# Designing a minibinder against glutathione transferase FosA

Target sequence: MTIKLNHTIVRSRDQREAATFLAEMFDLPAPKPFGPFLDVELGNEVTLAFLDAAADDISAQHYAFLVSDAEFDAIFARIQTRGLDFWADPGRTQKRRINRHDGGRGVYFQDPSGHLLEIITQPYGSE

Starting binder sequence: SLEAALRAGASLDRIIILFHSLFKEVYREIKEAGSEEEKRRAEEDLEILMRLWEAYKEAREEGSEAKMEVLYKEVREFERRRQ

Here is the predicted structure of the unmutated complex.
């Protein structure tokens, strides 16, 4: 397999806030400046490049992250400690619940710009 | 080119992609510079490119055709410098 996602740009109303939030929630290295972007590198070497944008230029996007069971436990604990809302579903109707889809666990929460983040312990469609 | 995309009224998405590509080029040149002179020139390009990005944001936010005309010229100069 040679095709891999390498990077994507994430618009945010405050890139320092958004990039720091992700790095702290996922226990990743501190964000690094790259021109007007603030880069957060994931464990599989994919970069999320956070860019400041006006609220009218931000459409909420969805980002799902495959994590280990241990990482899920740690991230979910941080979601709860910070008092963040979370849901079992992308429609945000099953508040303060997790799901067990695909033979694993999953949960949705929002980043500071309103993007819908998801962590899952099994790839979607893996059953 | 960035100038061509700006004059054509390309979307914010397209302009961001083009700026990001230019930043990648300039950072690569800084990393791969074989002399202090080459590194300094690449660092100057980085400073210019940052200013062009800020000028674009300002012109777009204000809807200023006058600022866009200034930007077109500055981008053309930057692109010539890079040839």
């Amino acid at each position: 397999m040679t095709i891999k996602l390498n990077h994507t740009i994430v618009r945010s109303r405050d890139q320092r806030e958004a990039a720091t939030f992700l790095a702290e929630m996922f226990d990743l290295p501190a964000p690094k400046p790259f021109g007007p972007f603030l880069d957060v590198e994931l464990g599989n070497e994919v970069t999320l490049a956070f860019l400041d944008a006006a609220a009218d230029d931000i459409s909420a996007q969805h980002y799902a992250f495959l994590v280990s069971d241990a990482e899920f436990d740690a991230i979910f604990a941080r979601i709860q400690t910070r008092g963040l809302d979370f849901w079992a579903d992308p429609g945000r109707t099953q508040k303060r619940r997790i799901n067990r889809h695909d033979g694993g666990r999953g949960v949705y929460f929002q980043d500071p710009s309103g993007h819908l983040l998801e962590i899952i312990t099994q790839p979607y469609g893996s059953e | 080119s960035l100038e061509a995309a700006l004059r054509a009224g390309a979307s914010l998405d397209r302009i961001i992609i083009l700026f990001h590509s230019l930043f990648k080029e300039v950072y690569r040149e800084i990393k791969e510079a074989g002399s202090e002179e080459e590194k300094r020139r690449a660092e100057e390009d980085l400073e210019i490119l940052m200013r062009l990005w800020e000028a674009y944001k300002e012109a777009r936010e204000e809807g200023s055709e006058a600022k866009m005309e200034v930007l077109y010229k500055e981008v053309r100069e930057f692109e010539r410098r890079r040839q």

All structures and binding outcomes described here are computed predictions, not experimental measurements.

## L12M and F23A

Following L12M and F23A in the binder's helix 2, predicted binding is reduced relative to the starting design. M12 keeps leucine's contacts with target R11 and D57 and adds A53. A23 touches target F34 but gives up G35 and P36, and binder Y27 and M50 also lose packing there. A new salt bridge from binder K57 to target D52 apparently cannot compensate, though neither mutation can be blamed individually.

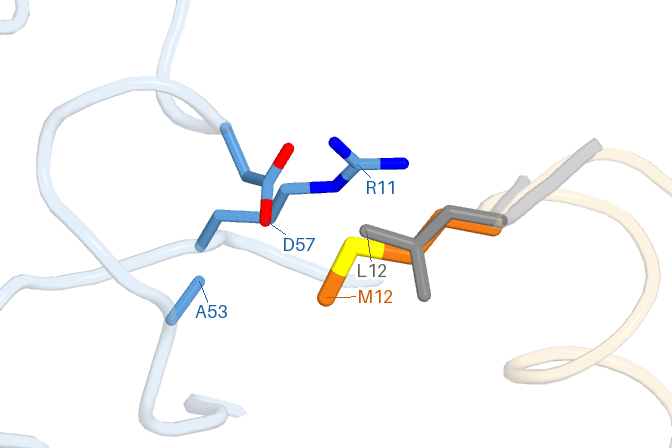
L12M beside target R11, A53 and D57, with the old side chain gray, the new one orange and target residues blue. Only one of the repeated predictions is pictured each time, with dashes for its possible hydrogen bonds; only those that persist from model to model count as bonds in the text.

## K57Y

The binder with K57Y is predicted to outbind the incumbent, so far the starting design. This helix 3 lysine has no stable contact with the target. Tyrosine packs against target A53 and A54 and hydrogen-bonds to D57 and the A54 backbone. A rigid ring with a polar tip seems well suited to this loop, even though binder E61 now lies near the like-charged target D57. K57Y is carried forward.

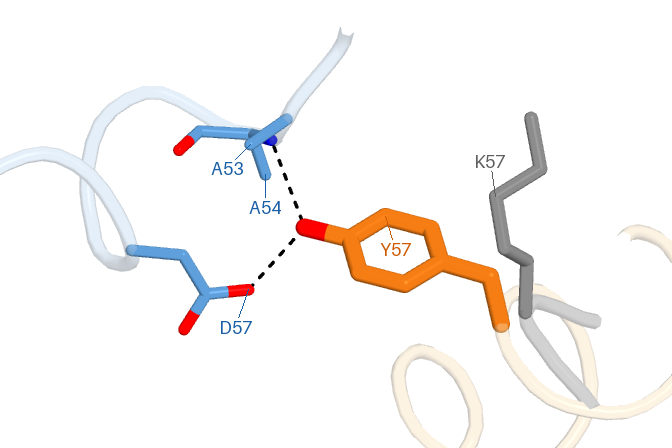
K57Y beside target A53, A54 and D57.

## H20Q and F23Y

The H20Q/F23Y variant shows much poorer predicted binding, with no reliable placement on the target. In the incumbent's helix 2, H20 lies against target H7, I9, F34 and F37, and F23 against G35 and P36. Removing one ring and adding a hydroxyl to the other may disturb this largely nonpolar patch.

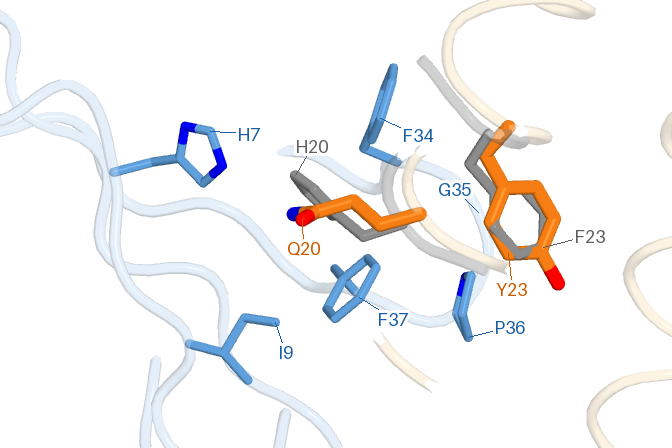
H20Q and F23Y with target H7, I9 and F34 through F37.

## K24F and W53H

Following K24F and W53H, modelled binding is sharply reduced. F24 in helix 2 touches target F34, as lysine does. In helix 3, tryptophan spans target P36 and L51, but the smaller histidine reaches only P36. Binder Y57 also loses its hydrogen bonds and its packing on target A53. Lost bulk at position 53 is a plausible cause, although the mutations are not separated.

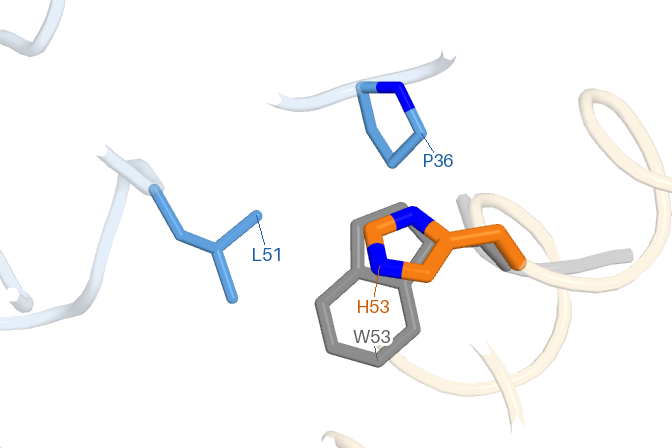
W53H beside target P36 and L51.

## M50W

The binder with M50W is predicted to underperform the incumbent badly, and its position on the target becomes uncertain. The flexible M50 in helix 3 fits against target G35 and P36. A large, rigid indole probably has too little room at this turn.

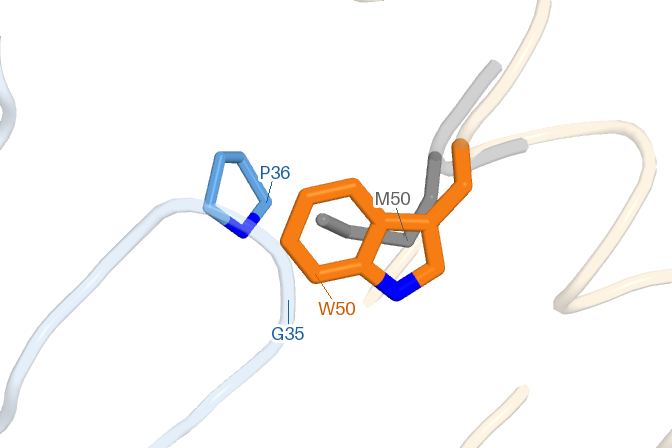
M50W beside target G35 and P36.

## H20Y and E61R

The H20Y/E61R variant shows better predicted binding. Y20 presents a larger ring to the same target residues as histidine: H7, I9, F34 and F37. In helix 3, E61R replaces a likely repulsion from target D57 with salt bridges to D56 and D57, and adds packing on A54. The charge reversal is the more visible improvement, but either mutation may contribute. Both join K57Y in the incumbent.

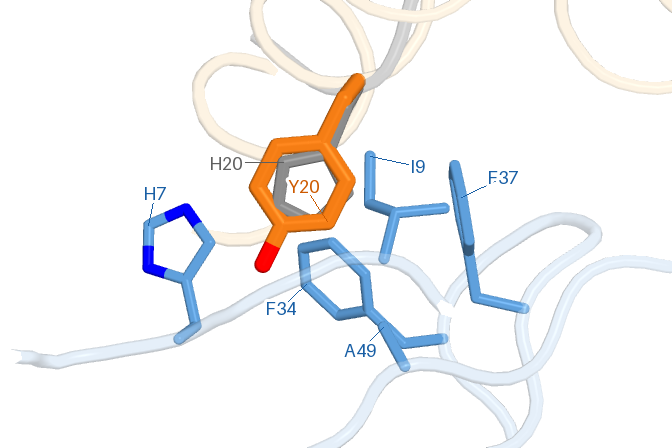
H20Y among target H7, I9, F34, F37 and A49.

## Y20M and W53H

Following Y20M and W53H, predicted binding falls steeply, and no dependable complex emerges. The variant gives up the tyrosine ring against target H7, I9, F34 and F37 and shrinks the ring bridging P36 and L51. Broad aromatic surfaces may be needed to seat the binder.

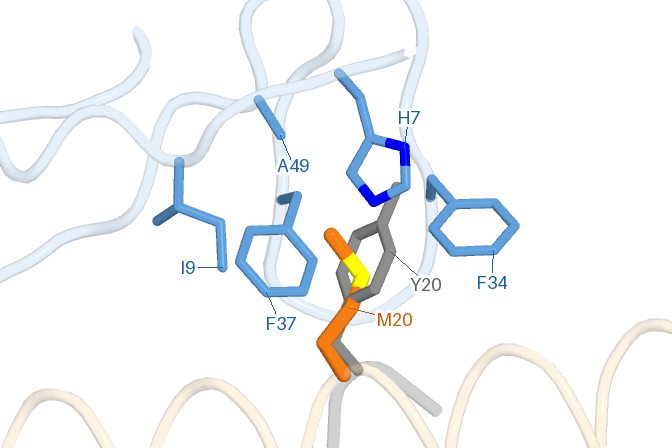
Y20M among target H7, I9, F34, F37 and A49.

## I16L and F23Y

The binder with I16L and F23Y is expected to bind far more weakly than the incumbent. In helix 2, I16 touches target I9, F37 and L51, whereas its isomer leucine retains only L51. Y23 keeps phenylalanine's contacts with target F34, G35 and P36. The lost packing suggests that branching matters at position 16, though the added hydroxyl at 23 may also carry a cost.

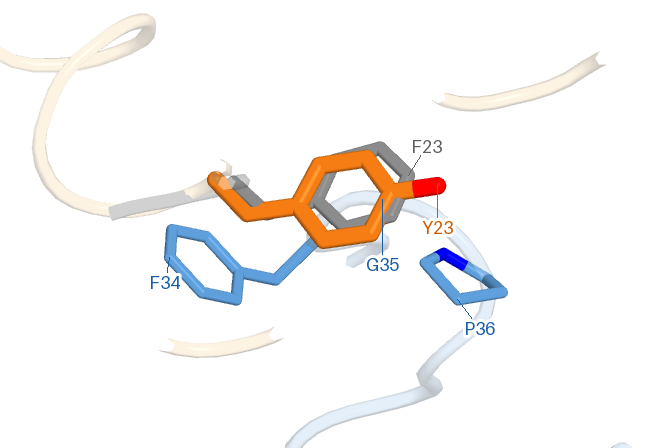
F23Y beside target F34, G35 and P36.

## L12Q

The L12Q variant shows much poorer predicted binding. Glutamine trades leucine's packing against target R11 and D57 for hydrogen bonds to the same residues. Meanwhile, binder Y57 loses its own hydrogen bonds and its contact with target A53. Charged neighbors do not necessarily call for a polar side chain: leucine may help hold this region in an arrangement that suits Y57.

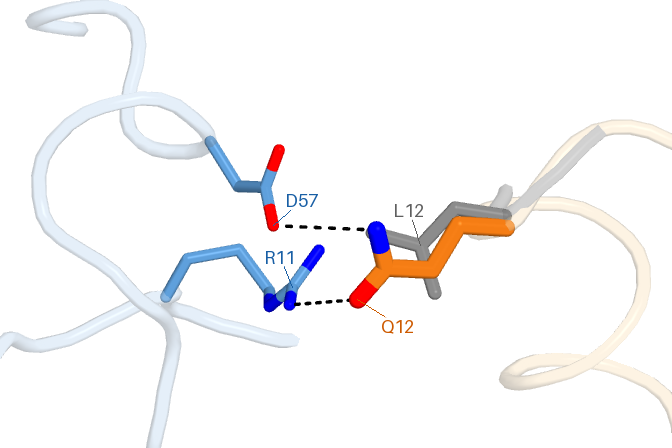
L12Q beside target R11 and D57.

## L12A and Y20H

Following L12A and Y20H, computed binding is greatly reduced. The short A12 touches target D57 but no longer R11, while H20 keeps tyrosine's partners. Binder F23 loses target F34, and binder Y57 gains packing on target D52 but loses its hydrogen bonds. Y57 is thus again disturbed when L12 is replaced, although the smaller ring at 20 may share responsibility.

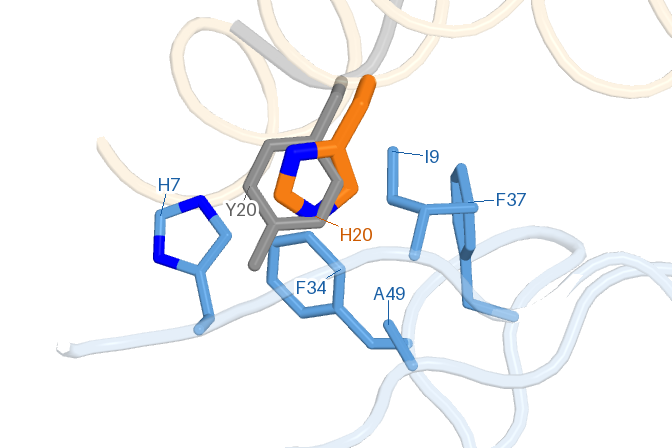
Y20H among target H7, I9, F34, F37 and A49.

## Y57M

The binder with Y57M is predicted to underperform the incumbent. Methionine makes no lasting target contact, forfeiting tyrosine's packing on A53 and hydrogen bonds to A54 and D57. Binder R61 also loses its packing and salt bridges, which suggests that Y57 steadies the loop that R61 engages.

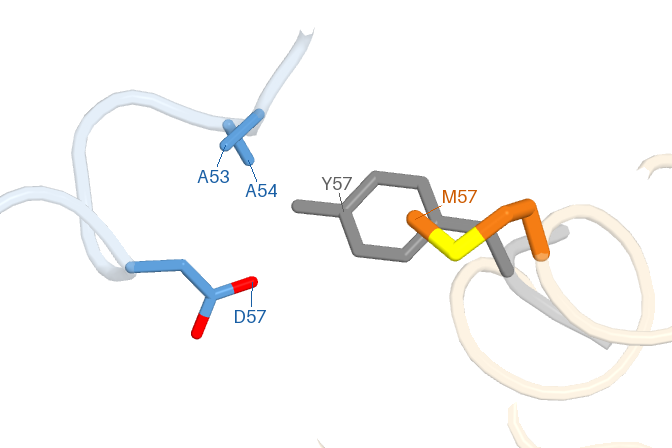
Y57M beside target A53, A54 and D57.

## F23M and R61L

The F23M/R61L variant shows far poorer predicted binding. M23 still touches target F34, G35 and P36, although binder M50 loses P36. L61 keeps arginine's packing on target A54, which binder Y57 now also touches, but it cannot form salt bridges with target D56 and D57. The missing charge is a likely cause, and the missing ring at 23 may add to it.

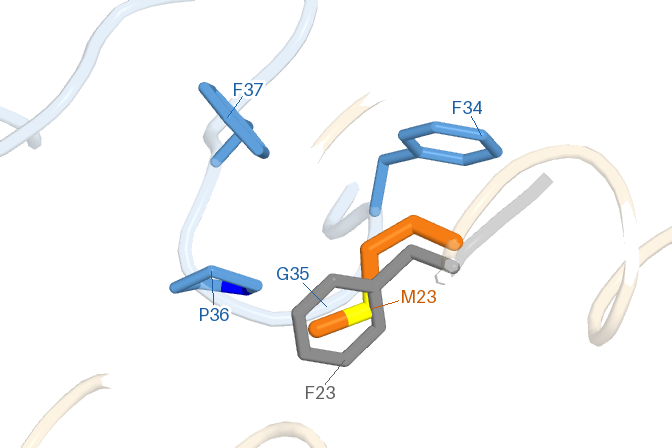
F23M beside target F34, G35, P36 and F37.

## M50L

Following M50L, predicted binding is essentially unaltered. Leucine covers target G35 and P36 as methionine does. Taken with M50W, this suggests that the site accepts medium-sized nonpolar side chains. The incumbent keeps M50.

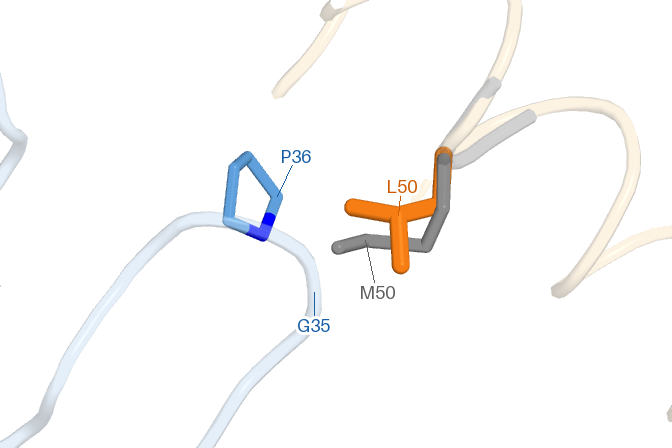
M50L beside target G35 and P36.

## D13E and I17S

The binder with D13E and I17S, both in helix 2, is predicted to outbind the incumbent. E13 preserves aspartate's salt bridge with target R11, and neither isoleucine nor serine at 17 contacts the target consistently. The contacts therefore do not explain the gain, though the longer glutamate might reach R11 more comfortably. Both mutations are carried forward.

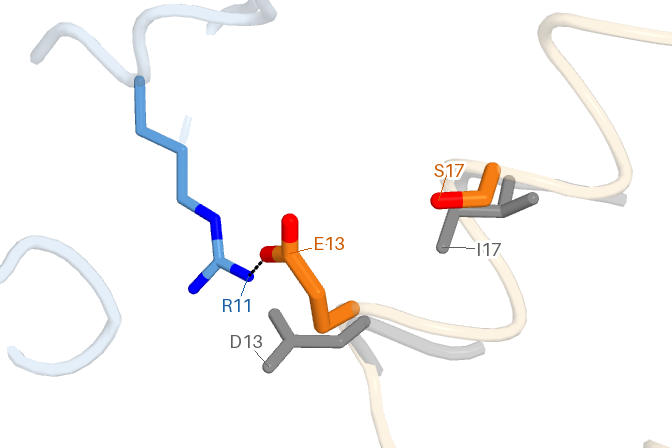
D13E and I17S shown with target R11.

## L12Y

The L12Y variant shows much poorer modelled binding. Tyrosine packs against target R11 and D57, as leucine does, but binder Y57 loses target A53 and binder R61 loses target A54. The ring may push helix 3 away from this loop. Since smaller and more polar replacements also fare badly, leucine seems to supply both the size and the character this position needs.

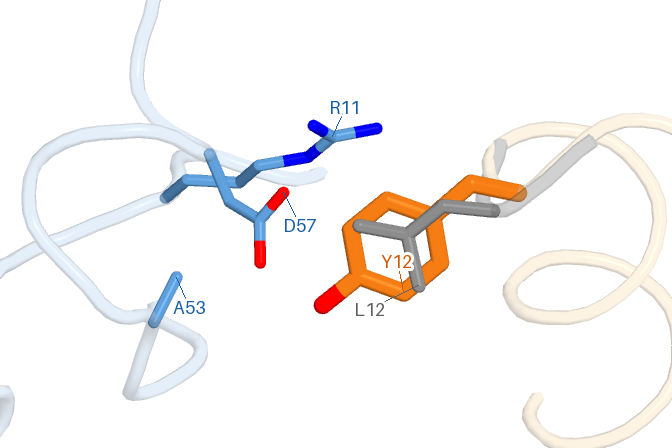
L12Y beside target R11, A53 and D57.

## I16M and R60K

Following I16M and R60K, predicted binding is reduced. M16 keeps target I9 and L51 but exchanges F37 for R11, and binder Y20 gains a contact with target A49. In helix 3, K60 preserves arginine's salt bridge with target D57. The contacts point toward position 16, but this pair alone cannot settle the cause.

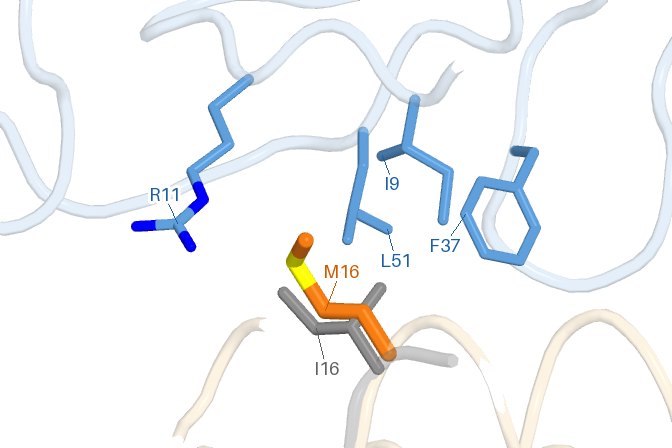
I16M among target I9, R11, F37 and L51.

## I16M

The binder with I16M alone is also predicted to underperform the incumbent. Methionine again touches target I9, R11 and L51 and misses F37, so R60K is not needed for a loss. Leucine misses F37 too, suggesting that isoleucine's branch near the backbone is what fills this hydrophobic site.

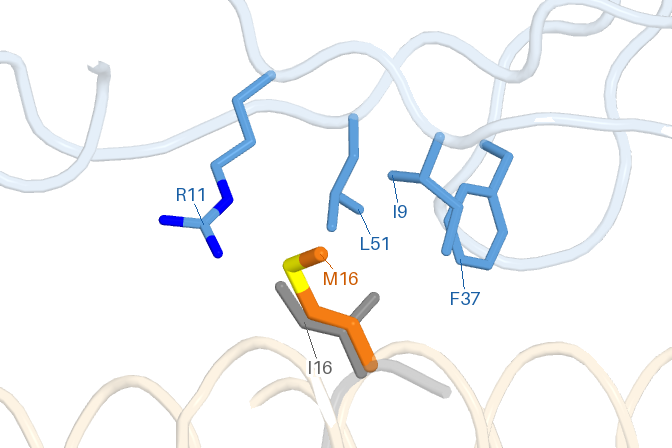
I16M on its own, with target I9, R11, F37 and L51.

## Y57T

The Y57T variant shows poorer predicted binding. Threonine has a hydroxyl but is probably too short to reach the loop, and tyrosine's contacts with target A53, A54 and D57 disappear. As with Y57M, binder R61 also lets go of the target. The position appears to need ring, reach and hydroxyl together.

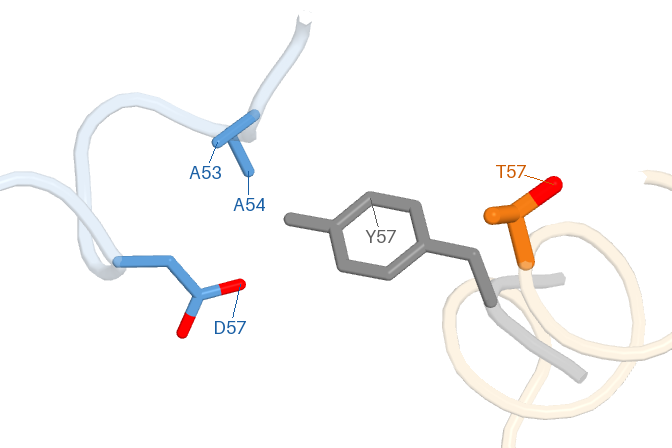
Y57T beside target A53, A54 and D57.

## Y20H and W53N

Following Y20H and W53N, predicted binding drops sharply, leaving no trustworthy arrangement of the complex. The ring facing target H7, I9, F34 and F37 shrinks, and a small polar amide replaces the indole across P36 and L51. Earlier designs dock with H20, so losing W53 is the likelier cause, though it is not tested alone.

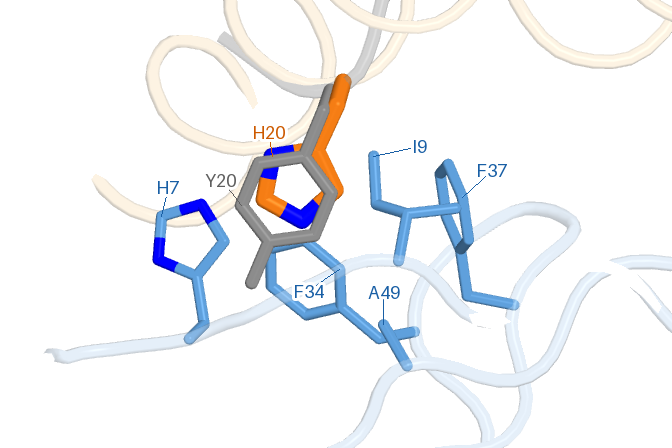
Y20H with target H7, I9, F34, F37 and A49.

## The final design

The best design carries D13E, I17S, H20Y, K57Y and E61R. Its modelled interface is confident, and it is predicted to bind far better than the starting design.

Final binder sequence: SLEAALRAGASLERIISLFYSLFKEVYREIKEAGSEEEKRRAEEDLEILMRLWEAYYEARREGSEAKMEVLYKEVREFERRRQ

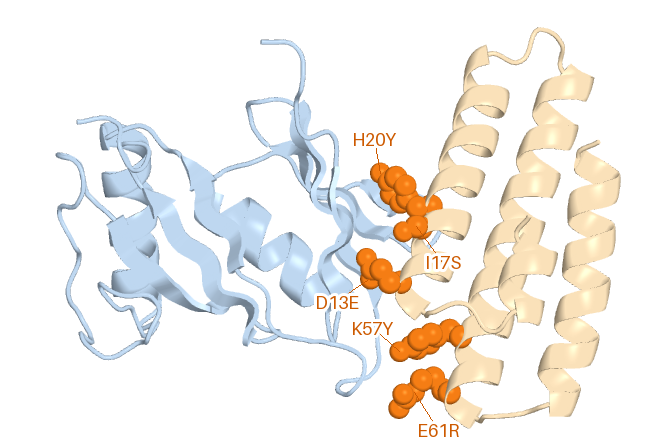
The final complex, with the target pale blue, the binder pale orange and side chains that differ from the start as orange spheres.

## What FosA wants from a binder

The predictions favor closely fitted nonpolar packing over target I9, F34 through F37, and L51. On the binder, this means isoleucine at 16, aromatic rings at 20 and 23 (tyrosine and phenylalanine in the best design), methionine or leucine at 50, and tryptophan at 53. Binder K24 and Y27 border the patch at target F34, with Y27 hydrogen-bonding to the G35 backbone. The preferences at 20, 23 and 53 rest on paired mutations and are less certain.

Along the charged edge, the predictions favor leucine at binder position 12, an acid at 13 facing target R11, and tyrosine at 57 reaching the target's A53 to D57 loop. Positive side chains at binder positions 60 and 61 complement that loop's aspartates.

The changes to avoid, by the same predictions, are a different size or polarity at 12, a different shape at 16, a bulky ring at 50, a smaller side chain at 53, and loss of the tyrosine at 57 or the positive charge at 61.